Q: The target is an ECF-subfamily RNA polymerase sigma-70 factor from Kribbella: MRHDRLVRRFAAACESGDARVLESLLAADVVLVSDSGGWALAPLRPVHGSADAARIVAHLLRPGAELTVESVNGRSGLVVRRGGRAEAVLGMSVAGRRVSELWIVLNPDKLTRWHQLSPPRG

The starting design is a 67-residue minibinder: MREEIEAAFERLKRLYAKKTGEEDKEFFRRAERAYEAFLRGTFEEKSGRSEETFLSDLEFAVEMAQR

Computed backbone of the complex, before any changes:
Amino acid sequence: MRHDRLVRRFAAACESGDARVLESLLAADVVLVSDSGGWALAPLRPVHGSADAARIVAHLLRPGAELTVESVNGRSGLVVRRGGRAEAVLGMSVAGRRVSELWIVLNPDKLTRWHQLSPPRG
Amino acid sequence: MREEIEAAFERLKRLYAKKTGEEDKEFFRRAERAYEAFLRGTFEEKSGRSEETFLSDLEFAVEMAQR
């Protein structure tokens, strides 16, 4: 599926640590929206443009972050964890071969279901 | 790590003292609330984020405010 493949490419770009690679996967007019819940230090307004959006995403994925591709609202998305605890969930929209919208959840009230504090149920 | 968080927050405070927009004031108020939770030892419980992440977030906020 095109969406899932682009999300996996985006994840690989994130893991590379190279913001220019990440920027190349974002539409020039990409819009990034974040939900901080009032605790995370995140932009209060939508961020426009691939350079600024890439900078924010690269910040979220600094060394020590554990990144996985998981289902977010019924489509592939990204979960960022540290020590098994979710710190961000990213949803994406795709236009053509690039990410056109980024939705970042940093609100702790919305992250509880994403924590990996126990082994999977057998 | 405490000293680094304190230094980053003080730098952010100086940068935001020059800002007059309501959105900038609200952003800094949120930073203040997070910092107060850090000083009380409740930051990780309330925010769901590690103190290492808080330092990184403060440093990023300082970088962005300088642009």

How does it sit?

A: Its second helix lies along the target loop from Gly38 to Arg45, and its third meets target Trp39. A binder loop and the fourth helix reach target Arg55, Ile56, His59, Arg62, Arg82 and Glu87. All structures and outcomes here are computed, not measured, and may not reflect real binding. This design is the template until another beats it.

Q: Binder Ala34 only grazes target Trp39. Is Ala34 to Tyr a predicted upgrade?

A: No, a downgrade. Tyrosine lies against target Trp39 and Ala40 and hydrogen-bonds to their backbone, but binder Ala31, Arg49 and Ser50 lose contacts. The large ring may displace its neighbors.

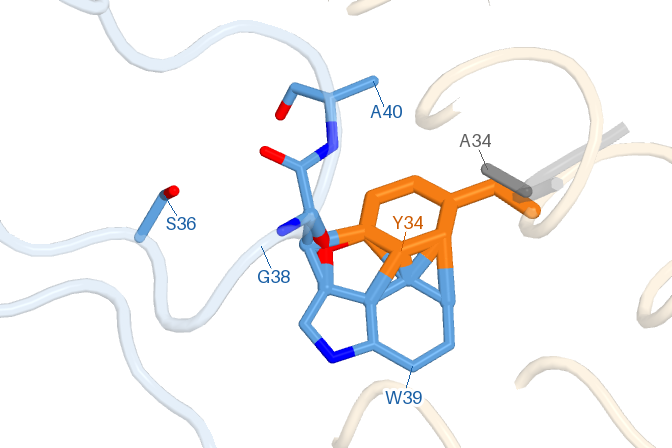
Ala34 to Tyr near target Trp39 and Ala40, with the old side chain gray, the new one orange and target residues blue. Throughout, dashed lines are the polar contacts of just the one model drawn; some don't hold up in repeat predictions, and the text doesn't count them.

Q: Consider Glu26 to Gln with Arg49 to Thr. Glu26 touches target Leu44, while Arg49 touches target Ala40 and bonds to the Glu87 backbone. Is binding expected to rise, fall or hold?

A: To fall sharply. Both new residues make only faint contact, and the binder's bonds to target Arg82 vanish. Threonine is probably too short to replace arginine, though either change could be responsible.

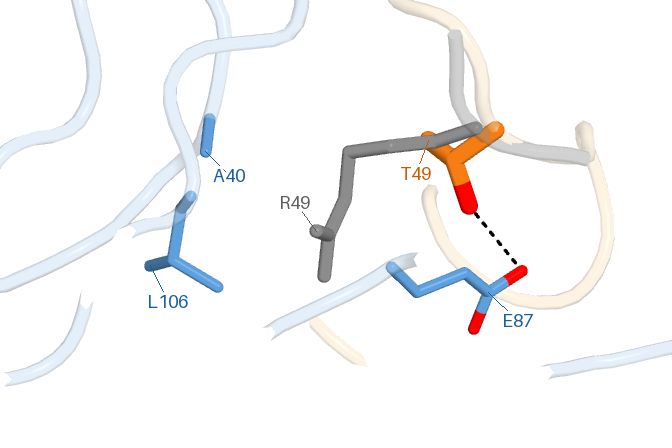
Arg49 to Thr, with target Ala40, Glu87 and Leu106.

Q: Binder Phe27 rests on target Leu41 and Leu44, and Lys46 on target Trp39. Does Phe27 to Leu with Lys46 to Gln compromise predicted binding?

A: Yes, it does. Gln46 keeps its contact, but Leu27 loses target Leu41 and only brushes Ala42 and Leu44. Spanning both leucines may take an aromatic ring.

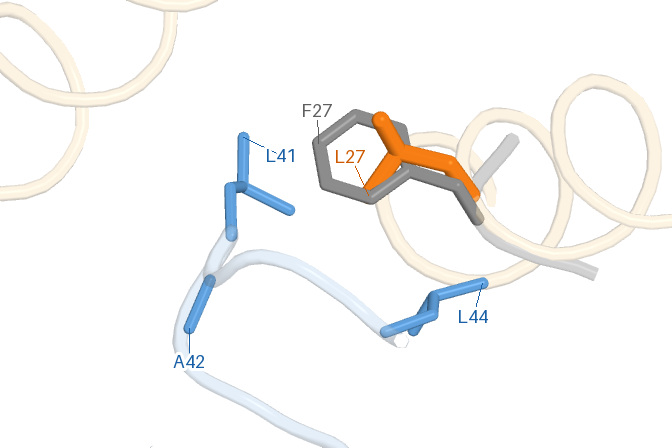
Phe27 to Leu, with target Leu41, Ala42 and Leu44.

Q: Binder Arg30 hydrogen-bonds to target Ser36 and touches Gly38 and Leu44, while Ala34 skims target Trp39. Does Arg30 to Glu with Ala34 to Lys improve modelled binding?

A: No, it makes it much worse. Glu30 hardly reaches target Gly38. Lys34 bonds to the Gly38 backbone and lies along target Trp39, Ala40 and Leu41, where a charge may be unwelcome, but the two effects are entangled.

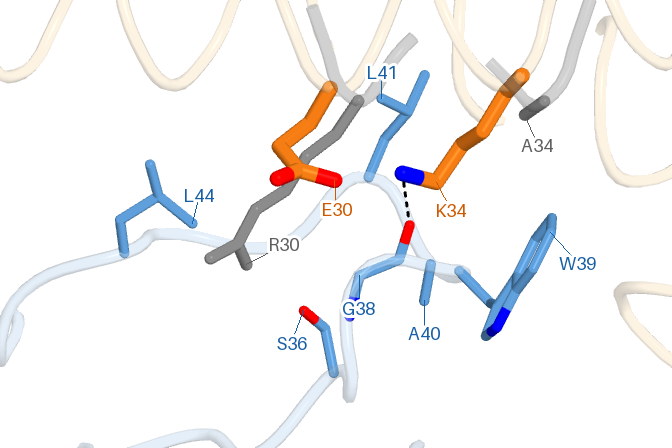
Arg30 to Glu and Ala34 to Lys, with target Ser36, Gly38 to Leu41, and Leu44.

Q: Binder Lys46 lies against target Trp39, and the Ser50 backbone bonds to target Glu87. Is Lys46 to Trp with Ser50 to Gln an expected upgrade?

A: No, a large downgrade. Trp46 scarcely meets target Trp39, and Gln50 loses the bond, just brushing target Arg82. Either bulkier residue could be shifting the fit.

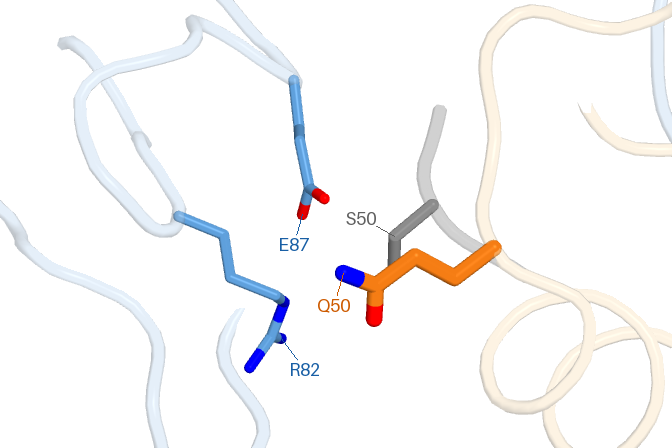
Ser50 to Gln, with target Arg82 and Glu87.

Q: Consider Ser47 to Tyr with Ser50 to Arg. These serines contact target Trp39 and Glu87, respectively. What happens to predicted binding?

A: It drops steeply. Tyr47 meets target Gly38 and Ala40 instead, and binder Arg30 loses its hold on target Ser36 and Gly38. Arg50 gives up the Glu87 bond and sits near target Arg82. Crowding and charge repulsion are both plausible.

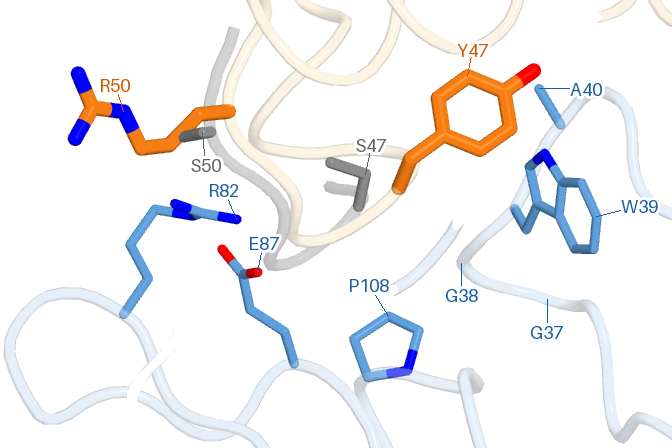
Ser47 to Tyr and Ser50 to Arg, with target Gly37 to Ala40, Arg82 and Glu87.

Q: Does Phe27 to Tyr, at the contact with target Leu41 and Leu44, compromise modelled binding?

A: No, it roughly matches the template, which stays. The ring still covers both leucines, so the hydroxyl seems tolerated, although links to target Arg82 and one to Trp39 drop out elsewhere.

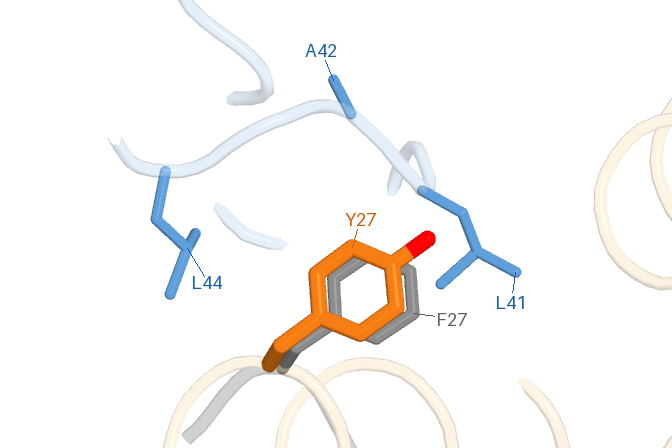
Phe27 to Tyr, with target Leu41, Ala42 and Leu44.

Q: Binder Lys46 touches target Trp39, and Phe60 lies across target Arg55, Ile56 and His59. Does Lys46 to Leu with Phe60 to Tyr improve predicted binding?

A: No, it makes it worse. Both new residues keep the same partners, so the contacts don't explain the loss.

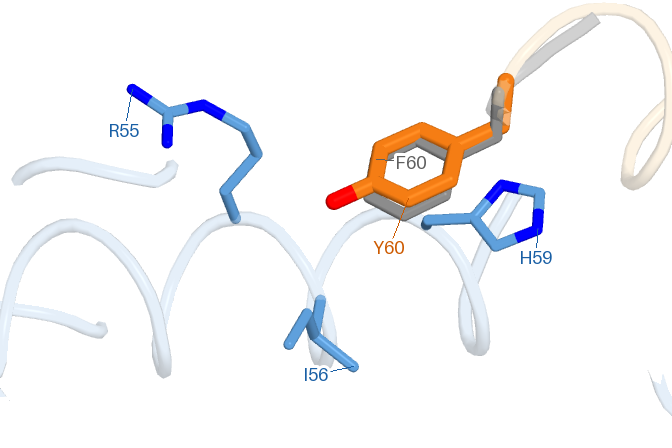
Phe60 to Tyr, with target Arg55, Ile56 and His59.

Q: Is Ala34 to Leu, where alanine just reaches target Trp39, a predicted upgrade?

A: Yes, an upgrade, and it becomes the template. Leu34 nestles against target Trp39, Ala40 and Leu41, although a few contacts lapse elsewhere. Leucine seems to fill this nonpolar patch without tyrosine's bulk or lysine's charge.

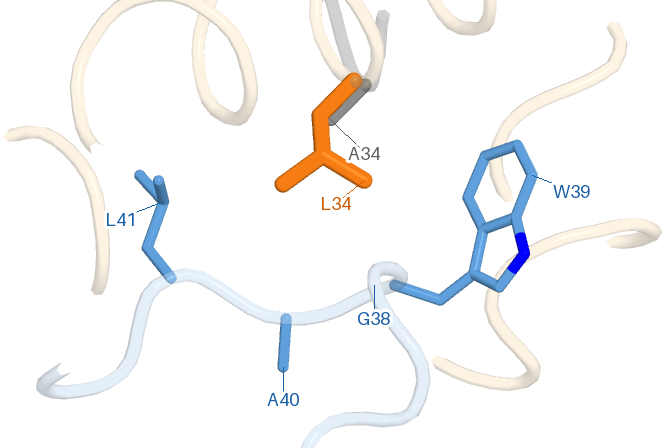
Ala34 to Leu, with target Gly38, Trp39, Ala40 and Leu41.

Q: Consider Arg33 to Gln with Lys46 to Phe. Both old residues lean on target Trp39. Is binding expected to rise, fall or hold?

A: To fall a long way. Phe46 keeps the contact, but Gln33 only skims target Gly38 and Trp39. Long, positive side chains can interact well with a tryptophan ring, so removing two may be the cost.

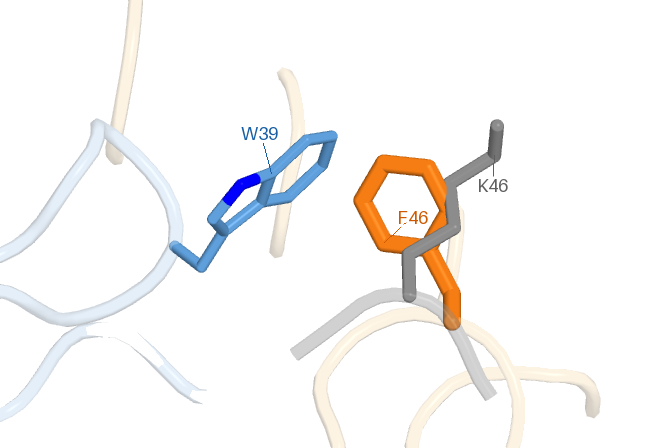
Lys46 to Phe, with target Trp39.

Q: Binder Phe54 has only slight contact with target Leu41. Does Phe54 to Ala compromise predicted binding?

A: Yes, badly. Ala54 has no lasting target contact, and binder Leu34 loses target Trp39 and Ala40. The ring probably supports the binder's own fold, holding other residues in position.

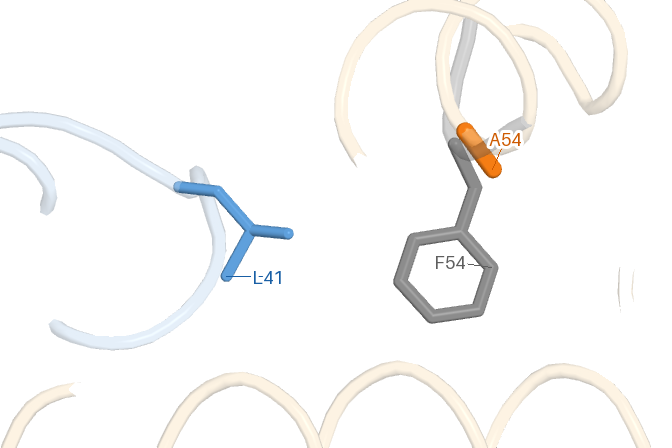
Phe54 to Ala, with target Leu41.

Q: Binder Arg33 rests on target Trp39, and Phe60 on target Arg55, Ile56 and His59. Does Arg33 to Gln with Phe60 to Met improve modelled binding?

A: No, it makes it far worse. Gln33 keeps target Trp39 and bonds to the Gly38 backbone. Met60 loses target Arg55, and binder Asp57 lets go of target Leu41 and His59. A flexible chain may anchor the fourth helix less well than a ring, though Gln33 could share the blame.

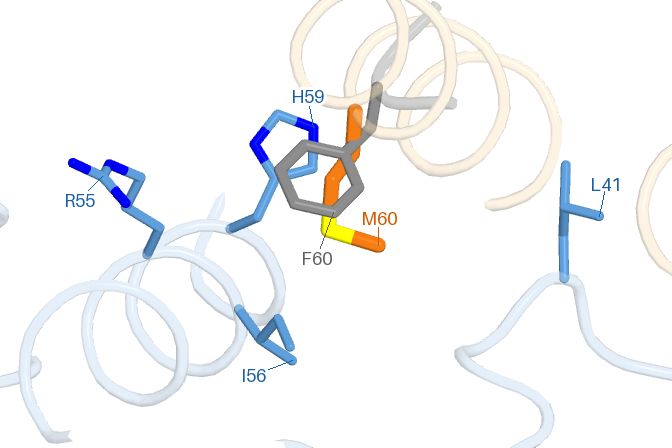
Phe60 to Met, with target Leu41, Arg55, Ile56 and His59.

Q: Binder Leu58 sits against target Leu41. Is Leu58 to Met an expected upgrade?

A: No, more of a sidegrade, and it is not kept. Methionine makes the same contact, suggesting that either medium-sized nonpolar residue serves.

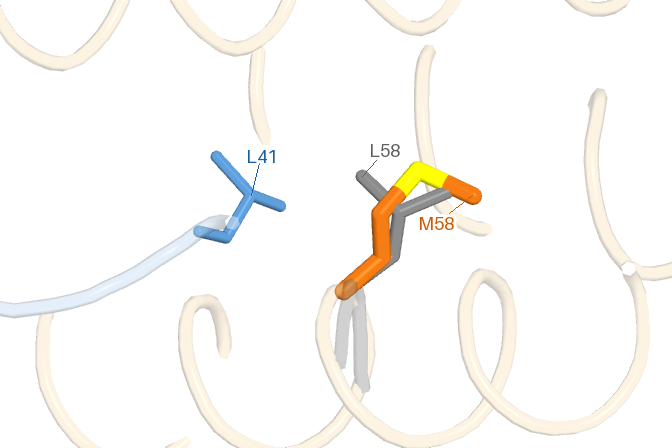
Leu58 to Met, with target Leu41.

Q: Consider Arg33 to Lys with Ser47 to Asp. Arg33 touches target Trp39, while Ser47 now just grazes target Trp39 and Pro108. Where does predicted binding go?

A: Far down. Lys33 makes no stable target contact, and Asp47 remains marginal. Positive charge alone may not replace arginine's flat tip, or aspartate may be ill suited to these nonpolar neighbors.

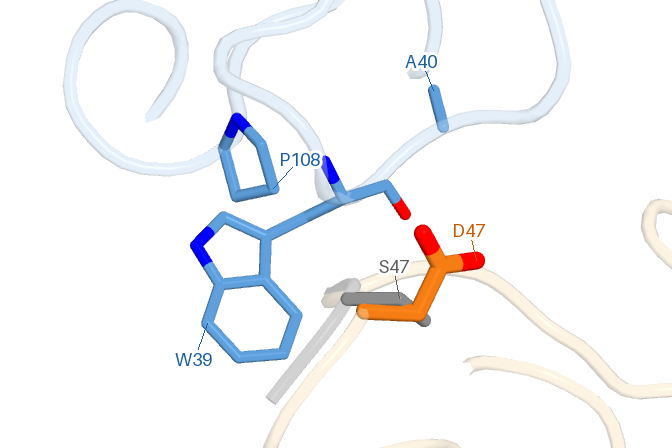
Ser47 to Asp, with target Trp39, Ala40 and Pro108.

Q: Binder Ser50 now only brushes target Glu87, and Phe60 covers target Arg55, Ile56 and His59. Does Ser50 to Gly with Phe60 to Tyr compromise modelled binding?

A: No, it about matches the template, which stays. Gly50 remains near target Glu87, and Tyr60 keeps Arg55 and His59 but not Ile56. This hints that Leu46 caused the earlier loss with Tyr60, though the template has since changed.

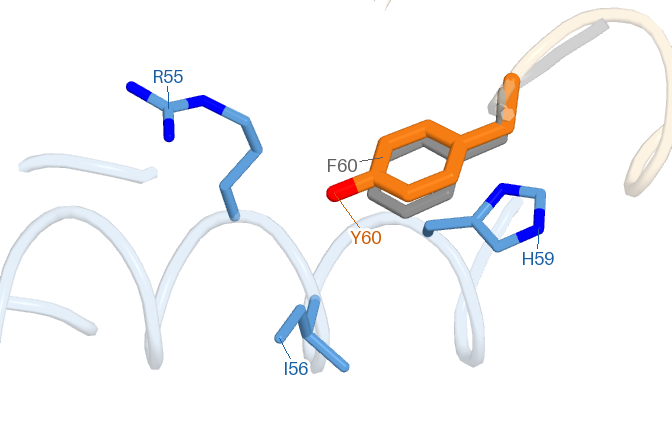
Phe60 to Tyr, with target Arg55, Ile56 and His59.

Q: Does Phe60 to Trp, at that same contact with target Arg55, Ile56 and His59, improve predicted binding?

A: No, it makes it worse. Trp60 keeps target His59 but trades Arg55 and Ile56 for Pro43, and binder Met64 also loses Arg55. The double ring seems too large to sit where phenylalanine does.

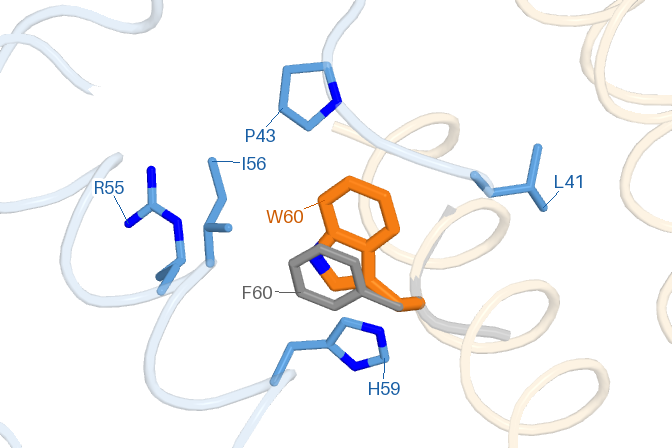
Phe60 to Trp, with target Pro43, Arg55, Ile56 and His59.

Q: Binder Phe27 covers target Leu41 and Leu44, and Met64 touches target Arg55. Is Phe27 to Tyr with Met64 to Glu a predicted upgrade?

A: Yes, an upgrade, and both changes join the template. Tyr27 keeps both leucines, and Glu64 forms a salt bridge with target Arg55. Since Tyr27 alone was neutral on the starting design, the new charge pair is the likelier cause.

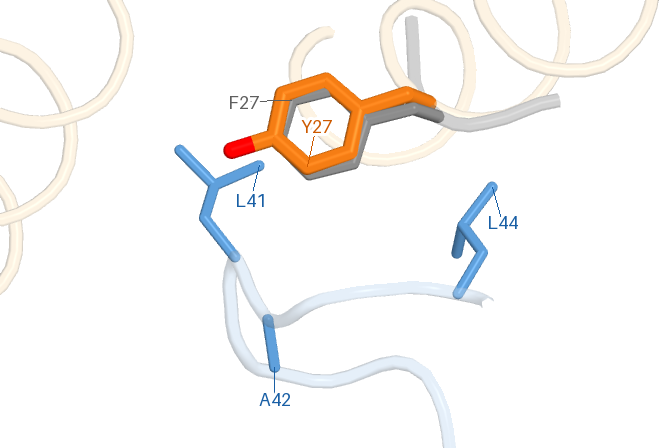
Phe27 to Tyr, with target Leu41, Ala42 and Leu44.

Q: Consider Arg30 to Glu with Glu51 to Asn. Arg30 bonds to target Ser36 and the Ala40 backbone and touches Gly38, while Glu51 has no regular target contact. Is binding expected to rise, fall or hold?

A: To rise, and both changes are kept. Glu30 only skims target Gly38 and Leu44, and Asn51 stays off the target. Binder Ala31 regains target Leu41, Ala37 meets target Trp39, and Arg33 trades Trp39 for a bond to the Gly38 backbone. The second helix may settle better, but the contacts don't clearly explain the gain. Glu30's earlier poor showing may reflect Lys34 or the different template.

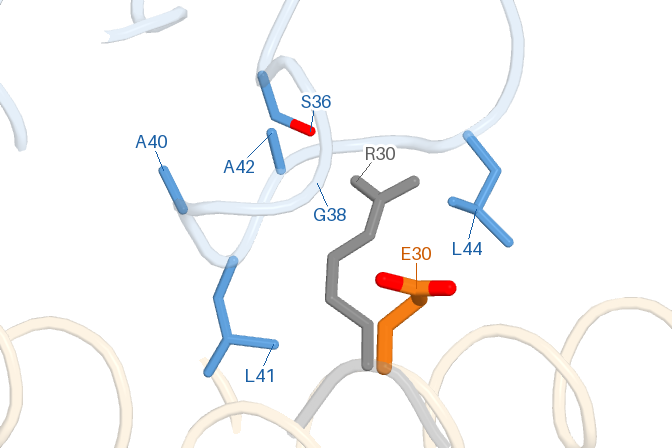
Arg30 to Glu, with target Ser36, Gly38, Ala40 and Leu44.

Q: Which design is best overall?

A: That last one, with Tyr27, Glu30, Leu34, Asn51 and Glu64. It is predicted to bind far better than the start, with a confidently modelled interface.

Its sequence is: MREEIEAAFERLKRLYAKKTGEEDKEYFREAERLYEAFLRGTFEEKSGRSNETFLSDLEFAVEEAQR

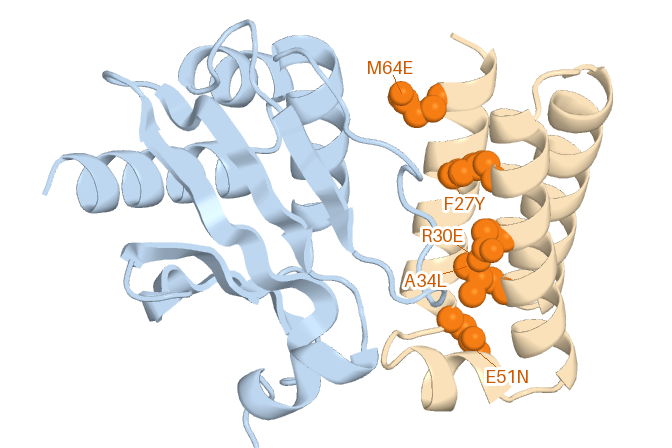
The final complex, with the target pale blue, the binder pale orange and side chains that differ from the start as orange spheres.

Q: What does this target want from a binder?

A: The predictions favor nonpolar cover for the target loop from Trp39 to Leu44: leucine at binder position 34, phenylalanine or tyrosine at 27, and leucine or methionine at 58, with Phe54 as likely support. They favor a single aromatic ring at 60 against target Arg55 and His59, and probably glutamate at 64 to pair with Arg55. Around these, binder Glu23 pairs with target Arg45, Thr53 and Ser56 bond to target Arg62, and Asp57 bonds to target His59.

They also favor keeping binder Arg33, Lys46 and Ser47 by target Gly38 and Trp39, Arg49 by target Glu87, and a small residue at 50, although that evidence comes from paired changes. They disfavor tyrosine at 34, tryptophan at 60 and alanine at 54, where extra bulk or lost support appears to disturb neighboring contacts.